# Side-chain edits to a minibinder for a Campylobacter Mop domain protein

How does a small helical protein cover exposed hydrophobic groups without stranding the polar groups between them? That is the problem posed by a site on a Mop domain-containing protein from Campylobacter, where greasy side chains lie among lysines, an arginine, serines and open stretches of backbone.

Target sequence: MNRILAKVVKIQENGALHKVNFSSQIGNLSLVSLDLNLKIDQEVTLGFKSSAVAIGRLNDDMLSYSNQIKVKIRSIEKGQILTKVVASVNQEFITSIITTDSANRLNLKVEENAVFLIKATDVFVVSYD

Starting binder, 74 residues: MSLAELFKKFAKAKTSEEKEEIAKKIADKLLEIGKKAGFTAEDVLDVFGDEFGSPQAFQEAYLLVERIVKERNQ

Predicted starting complex, target first:
């Protein structure tokens, strides 16, 4: 599980449905969830599964992912079926787990710049500070 | 019992003692799978986390498994 410290910068509500925008060391993040109890400037820990992180190329932002994070690939560990990719942005590390077939098709390289992609509905609050 | 069945059983558990017992069995299976694939138990848990049926059940199980695995490595 990826865990990122973030600060609430905007809250949109429609009944029980909440969309929240955050600032963080990995850039701006957003989530969509039910029945959140958050306030502007509140610090929280956000989480998202490594398997929920897709990988894209730079300069292809015509995708439905609300969270598009420019990263540098630091390690690639290829298994027979699954590949673990660790990347950095500033001093934070983010892990993505994709199929090895996808990693091969993308032709990923260590030290390459890429985009990590996470849907707003795949981000959750782990803890409130 | 399969890993998927253990995840569902964890999500239904009512007491901390039940959750701890189930989380130990989950950790055993995740360590076995991860060893063959070269992944940590936590990595495998991330891949199959949706099978808990709720984000809250997944997060609770994740923290227990993370602790159990750390204790076993000491």
């Amino acid at each position: 599980m990826n865990r990122i410290l973030a600060k609430v910068v905007k809250i949109q509500e429609n009944g029980a449905l909440h969309k929240v925008n955050f600032s963080s060391q990995i850039g701006n993040l957003s989530l969509v969830s039910l029945d959140l109890n958050l306030k502007i400037d509140q610090e929280v820990t956000l989480g998202f599964k490594s398997s929920a992180v897709a990988i894209g190329r730079l300069n292809d932002d015509m995708l439905s992912y609300s969270n598009q994070i420019k990263v540098k690939i630091r390690s690639i560990e290829k298994g027979q079926i699954l590949t673990k990719v660790v990347a950095s942005v500033n001093q934070e590390f983010i892990t993505s787990i994709i199929t090895t077939d996808s990693a091969n098709r993308l032709n990923l390289k260590v030290e390459e710049n890429a985009v990590f992609l996470i849907k707003a509905t795949d981000v959750f609050v782990v803890s409130y500070d | 019992m399969s890993l998927a069945e253990l995840f569902k059983k964890f999500a239904k558990a009512k007491t901390s003692e039940e959750k701890e017992e189930i989380a130990k069995k989950i950790a055993d299976k995740l360590l076995e799978i991860g060893k063959k694939a070269g992944f940590t138990a936590e990595d495998v848990l991330d891949v199959f986390g949706d099978e808990f049926g709720s984000p809250q059940a997944f997060q609770e199980a994740y923290l227990l498994v993370e602790r159990i695995v750390k204790e076993r490595n000491q």

All structures and changes in binding described here come from computer prediction, and none from laboratory measurement.

In the starting model, the binder's loop residue Phe39 rests on the target's Leu82, Thr83 and Lys84. From the binder's third helix, Val47 touches the target's Leu82 and Ile97, Asp43 and Asp50 pair with target lysines, and Asp46 makes hydrogen bonds. The fourth helix brings Phe58, Gln59, Tyr62 and Glu66 to a surface that includes the target's Met1, Arg3 and Phe124.

Each trial edits the best binder so far, called the reference, and is compared with it.

## Trial 1: Tyrosine in place of Asp43

With tyrosine in place of Asp43, predicted affinity decreases sharply. The aspartate, on the third helix, forms a salt bridge with the target's Lys84 and also lies against its Ile97. The edited binder has no reliably modelled position on the target, so lost charge and added bulk are both plausible causes.

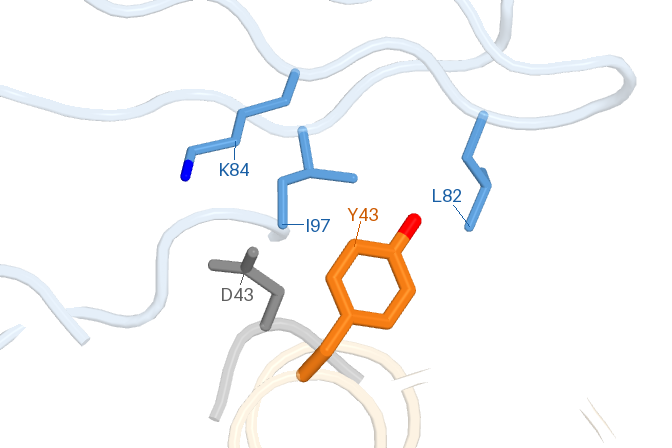
Tyrosine (orange) in place of Asp43 (gray), with the target's Leu82, Lys84 and Ile97 in blue. In every panel, a dashed line is a polar contact in that particular model; the discussion ignores those that don't recur across predictions.

## Trial 2: Alanine in place of Asp43, tyrosine in place of Gln59

Alanine at 43 together with tyrosine at 59 is predicted to be damaging. Alanine gives up the salt bridge to the target's Lys84 and only grazes its Ile97. On the fourth helix, the tyrosine meets the target's Met1 and Val126, whereas glutamine met its Phe124. The binder's Asp46 also rearranges its hydrogen bonds. Both trials that remove Asp43 fare badly, which suggests that its charge matters, though the tyrosine may contribute here.

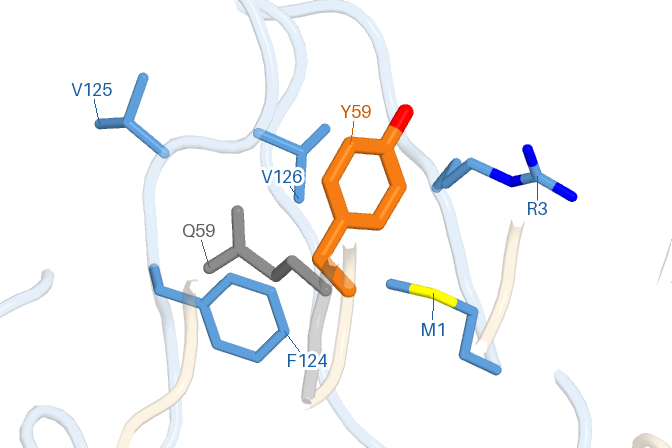
Tyrosine in place of Gln59, near the target's Met1, Phe124 and Val126.

## Trial 3: Leucine in place of Val47, histidine in place of Tyr62

A large decrease in predicted affinity follows from leucine at 47 and histidine at 62. In the reference, Val47 sits against the target's Leu82 and Ile97, while Tyr62 leans on the target's Met1 and hydrogen-bonds to its backbone. Leucine may crowd its patch, and histidine may be too short to reach that backbone, but the modelled complex is too uncertain to tell.

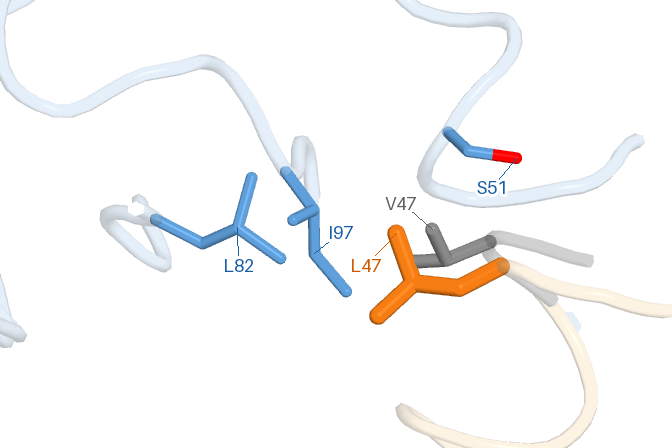
Leucine in place of Val47, beside the target's Ser51, Leu82 and Ile97.

## Trial 4: Histidine in place of Val47, methionine in place of Gln59

Histidine at 47 with methionine at 59 is predicted to be severely damaging. No dependable complex emerges. A polar ring seems a poor substitute for valine against the target's aliphatic Leu82 and Ile97, although this trial cannot separate that from the edit beside its Phe124.

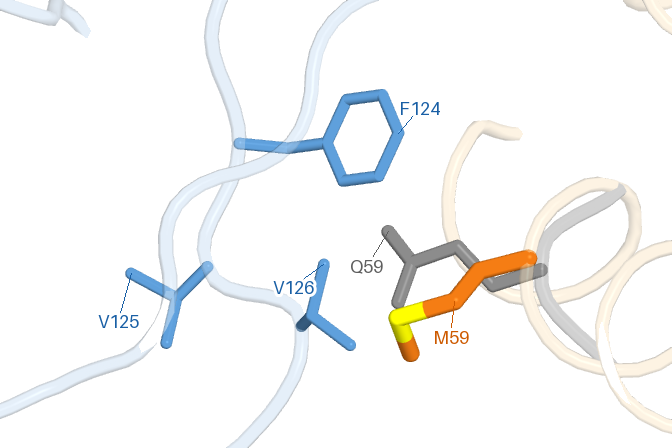
Methionine in place of Gln59, with the target's Phe124, Val125 and Val126.

## Trial 5: Leucine in place of Phe58, arginine in place of Glu66

Putting leucine at 58 and arginine at 66 decreases predicted affinity steeply. The reference's Phe58 lies against the target's Lys49 and Phe124, and Glu66 forms a salt bridge with the target's Arg3. The variant cannot be placed with confidence. Losing a flat ring could be responsible, as could facing one arginine with another.

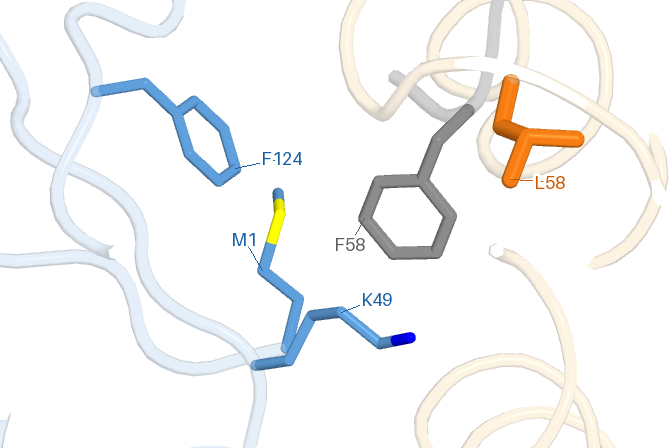
Leucine in place of Phe58, near the target's Met1, Lys49 and Phe124.

## Trial 6: Tyrosine in place of Phe58

With tyrosine in place of Phe58, predicted affinity increases, and this design becomes the reference. The ring keeps its contacts with the target's Lys49 and Phe124 and now reaches its Met1, against which the binder's Asp46 no longer packs. No hydrogen bond to the target appears for the new hydroxyl, so the gain may come from fuller packing.

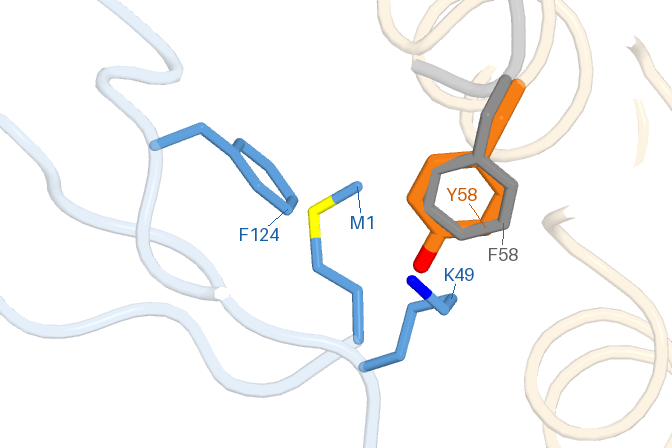
Tyrosine in place of Phe58, near the target's Met1, Lys49 and Phe124.

## Trial 7: Lysine in place of Gly38

Lysine in place of Gly38 is predicted to be tolerated, with affinity about unchanged. Either residue at this loop position merely brushes the target's Glu77, and no salt bridge forms despite the opposite charges. The reference keeps its glycine.

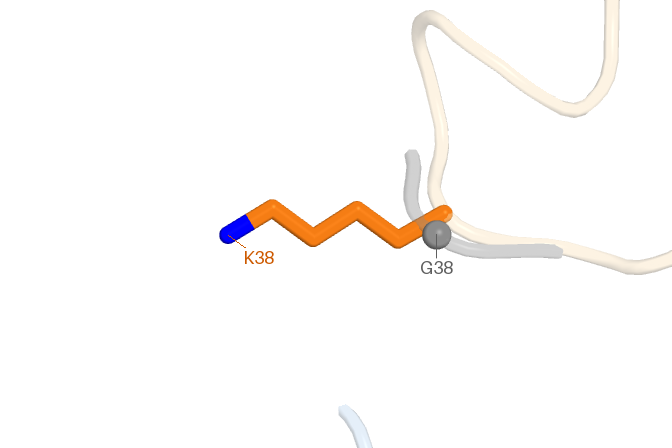
Lysine in place of Gly38, with no target residue close enough to be drawn.

## Trial 8: Glutamate in place of Gly38, glutamine in place of Glu66

Predicted affinity decreases greatly with glutamate at 38 and glutamine at 66. Glu38 finds no lasting partner, and Gln66 keeps only a faint contact with the target's Arg3. The binder's Asp46 also slips off the target's Lys49. Glutamine resembles glutamate but lacks its charge, so the lost salt bridge is a likely cause, though repulsion between Glu38 and the target's Glu77 is possible too.

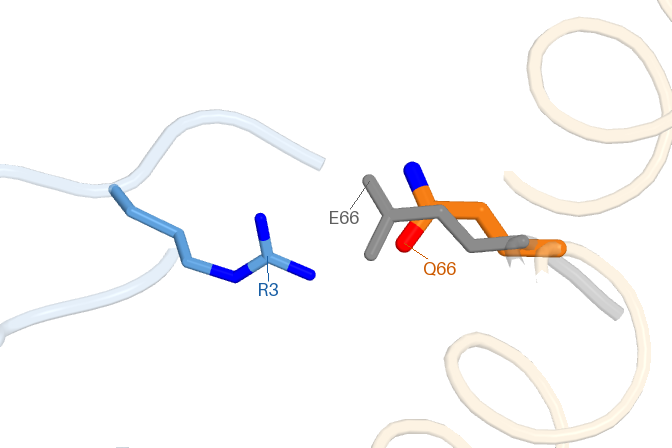
Glutamine in place of Glu66, with the target's Arg3.

## Trial 9: Valine in place of Phe39, aspartate in place of Leu63

The combination of valine at 39 and aspartate at 63 is predicted to be damaging. The small valine retains the target's Leu82 but loses its Thr83 and Lys84, and the binder's Val47 lifts off its hydrophobic patch. Asp63, on the fourth helix, forms a salt bridge with the target's Arg3, which leucine hardly reached. However, Glu66 loses its own bridge to that arginine, so the binder appears to trade one ion pair for another while giving up packing.

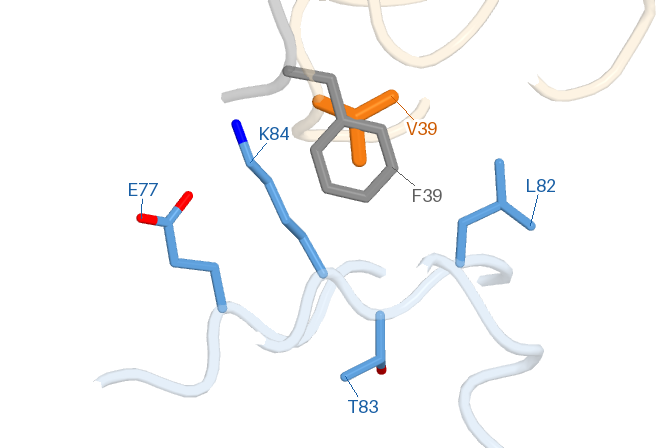
Valine in place of Phe39, beside the target's Leu82, Thr83 and Lys84.

## Trial 10: Histidine in place of Phe39

On its own, histidine in place of Phe39 brings a large decrease in predicted affinity. It stays against the target's Leu82 and adds a hydrogen bond to that residue's backbone, but lets go of the neighbouring Thr83 and Lys84. The new bond apparently cannot repay the loss of hydrophobic cover.

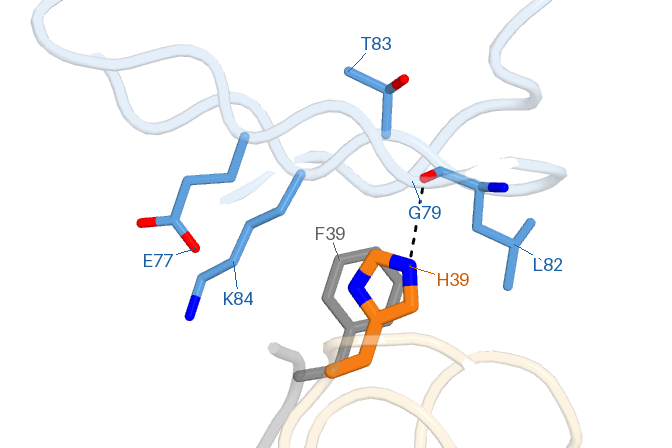
Histidine in place of Phe39, beside the target's Leu82, Thr83 and Lys84.

## Trial 11: Phenylalanine in place of Gln59, lysine in place of Glu66

Phenylalanine at 59 plus lysine at 66 is predicted to be highly damaging. In the current reference, Gln59 touches the target's Met1 and Phe124; the new ring keeps the first and exchanges the second for Val126. Lys66 cannot pair with the target's Arg3, and the binder's Asp46 and Tyr62 lose hydrogen bonds to the target's backbone. Either edit could be disturbing the fit, but removing Glu66 again coincides with a large loss.

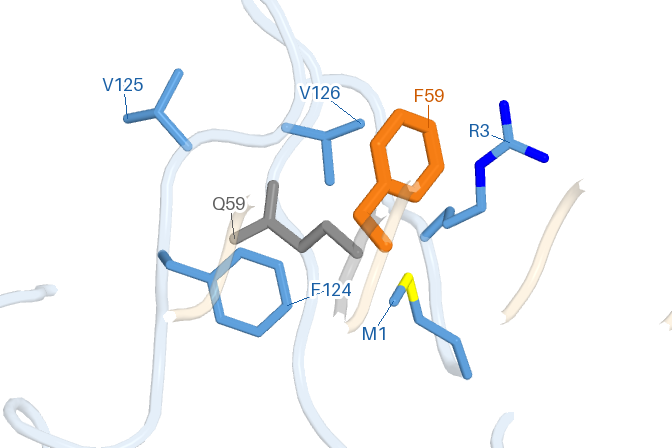
Phenylalanine in place of Gln59, near the target's Met1, Phe124 and Val126.

## Trial 12: Tryptophan in place of Phe39, methionine in place of Leu63

When tryptophan takes position 39 and methionine position 63, predicted affinity decreases. Tryptophan keeps the phenylalanine's partners and adds the target's Ile97, while methionine settles against its Arg3. These extra contacts do not explain the result.

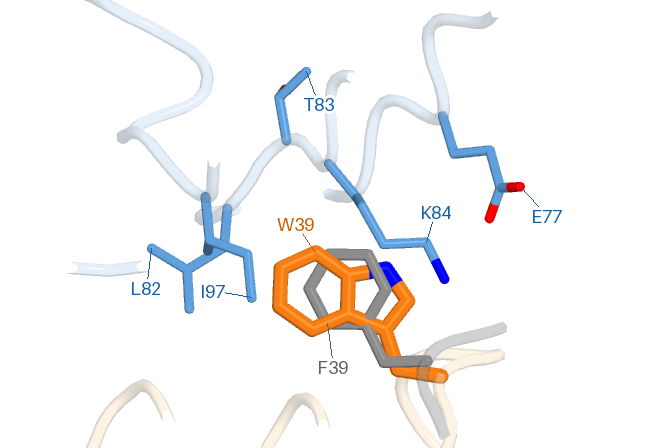
Tryptophan in place of Phe39, with the target's Leu82, Thr83, Lys84 and Ile97.

## Trial 13: Methionine in place of Gln59

Methionine in place of Gln59 leaves predicted affinity essentially level, and the reference stands. The side chain stays on the target's Phe124 and swaps its Met1 for Val126, seemingly an even exchange. This points to histidine at 47 as the likelier problem in trial 4, although the reference has since changed at position 58.

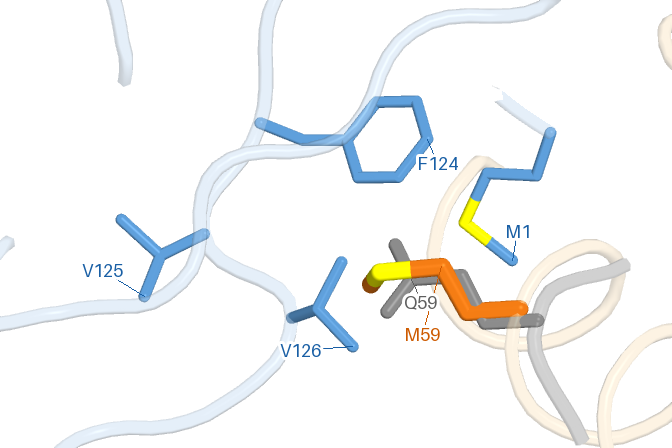
Methionine in place of Gln59, near the target's Met1, Phe124 and Val126.

## Trial 14: Threonine in place of Asp46, leucine in place of Asp50

With threonine at 46 and leucine at 50, predicted affinity decreases drastically. In the reference, Asp46 hydrogen-bonds with the target's Met1, Ser50 and Ser51, and Asp50 forms a salt bridge with its Lys49. The variant has no trustworthy bound arrangement. Carboxylates suit a patch of hydrogen-bond donors and positive charge, so removing both probably dismantles a polar anchor, though their separate shares are unknown.

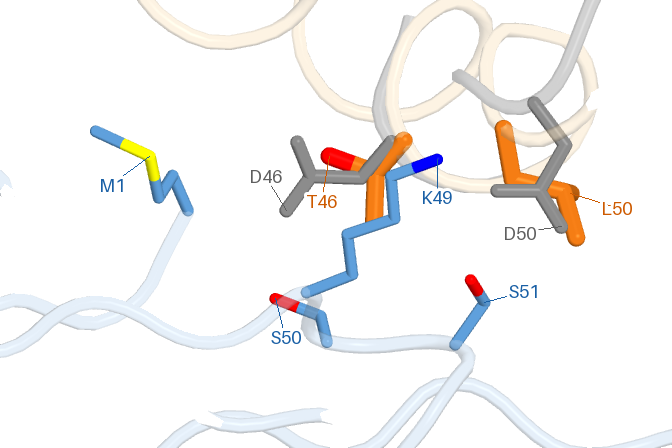
Threonine in place of Asp46 and leucine in place of Asp50, with the target's Met1, Lys49, Ser50 and Ser51.

## Trial 15: Leucine in place of Phe39, isoleucine in place of Gln59

Leucine at 39 with isoleucine at 59 is predicted to be advantageous, and both join Tyr58 in the new reference. Leucine holds the target's Leu82 and Lys84 without its Thr83. Isoleucine meets the same target residues as glutamine did, Met1 and Phe124, but offers them a wholly nonpolar side chain. With no new partners, the gain may reflect a better match of shape and polarity, and neither edit can be credited alone.

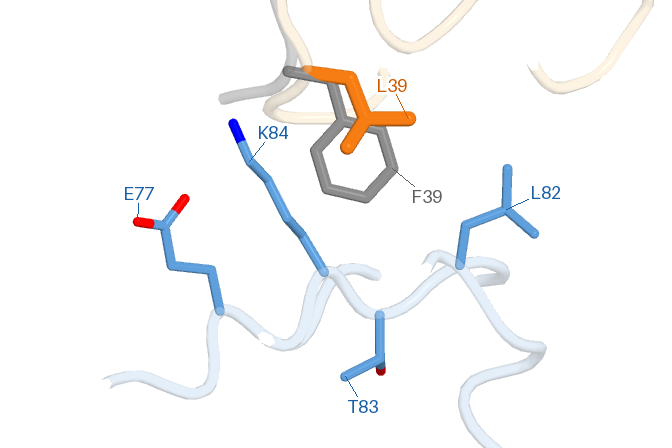
Leucine in place of Phe39, beside the target's Leu82, Thr83 and Lys84.

## Trial 16: Histidine in place of Leu39

Predicted affinity decreases with histidine in place of Leu39. Contact with the target's Leu82 survives, but that with its Lys84 does not, and the binder's Ile59 parts from the target's Met1. As in trial 10, the position seems to prefer a hydrophobic side chain that also reaches the lysine.

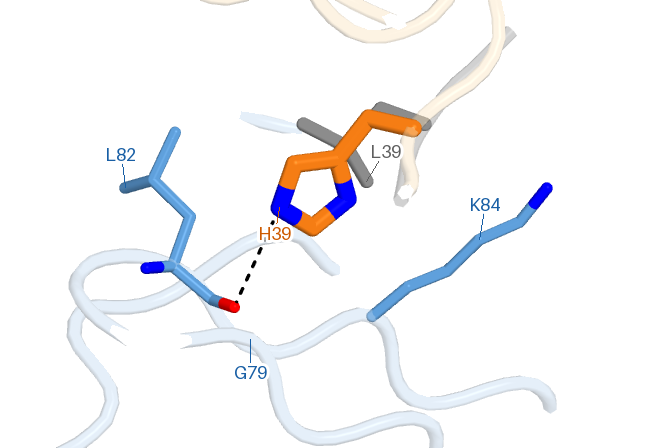
Histidine in place of Leu39, with the target's Gly79, Leu82 and Lys84.

## Trial 17: Methionine in place of Phe7, threonine in place of Pro55

Methionine at 7 and threonine at 55 together increase predicted affinity, and both are kept. Position 7, in the first helix, has no persistent contact with the target before or after. Thr55, on the fourth helix, rests on the target's Phe124, which the reference's proline does not steadily touch, and Ile59 now extends to the target's Val126. This broader packing is a plausible cause, but an effect of Met7 on the binder's own fold cannot be excluded.

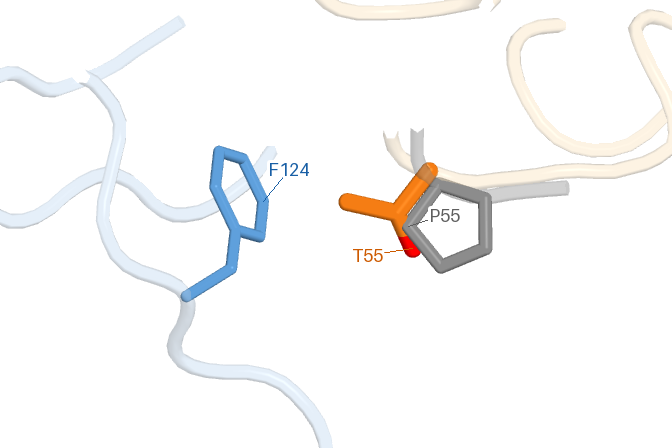
Threonine in place of Pro55, with the target's Phe124.

## The resulting design

The design from trial 17 ranks highest in the series, with a confidently modelled interface and a predicted affinity far above that of the start. It carries Met7, Leu39, Thr55, Tyr58 and Ile59.

Final sequence: MSLAELMKKFAKAKTSEEKEEIAKKIADKLLEIGKKAGLTAEDVLDVFGDEFGSTQAYIEAYLLVERIVKERNQ

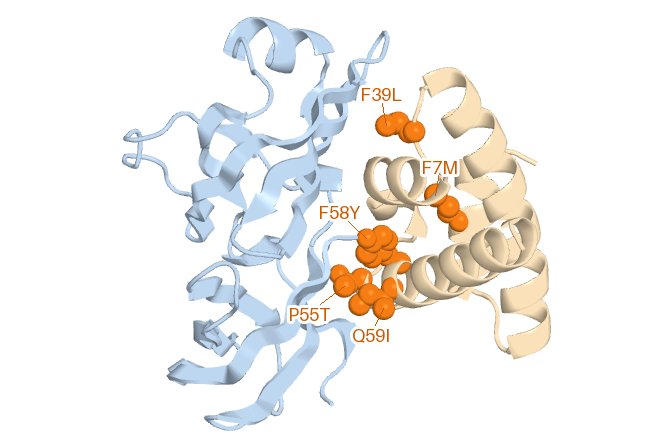
The whole final complex, with the target in pale blue, the binder in pale orange and the side chains that differ from the start as orange spheres.

## What this target wants from a binder

The predictions favor acidic anchors on the binder: Asp43 for the target's Lys84, Asp50 for its Lys49, Glu66 for its Arg3, and Asp46 for hydrogen bonds around its Met1 and Ser50. Every trial that removes one lowers predicted affinity, although only Asp43 is edited alone.

Against the target's Leu82, they favor hydrophobic side chains of moderate size: leucine or phenylalanine at binder position 39, and valine at 47. Around the target's Met1 and Phe124, they favor tyrosine at 58, with Tyr62 retained for its hydrogen bond to the target's backbone. Isoleucine at 59 and threonine at 55 each belong to an advantageous pair of edits, and methionine is tolerated at 59.

The predictions argue against neutralizing or reversing the acidic anchors, and against histidine at 39. On the weaker evidence of paired edits, they also discourage valine or tryptophan at 39, larger side chains at 47 and aromatic rings at 59. An extra hydrogen bond or salt bridge is unlikely to raise predicted affinity here if existing packing is lost along the way.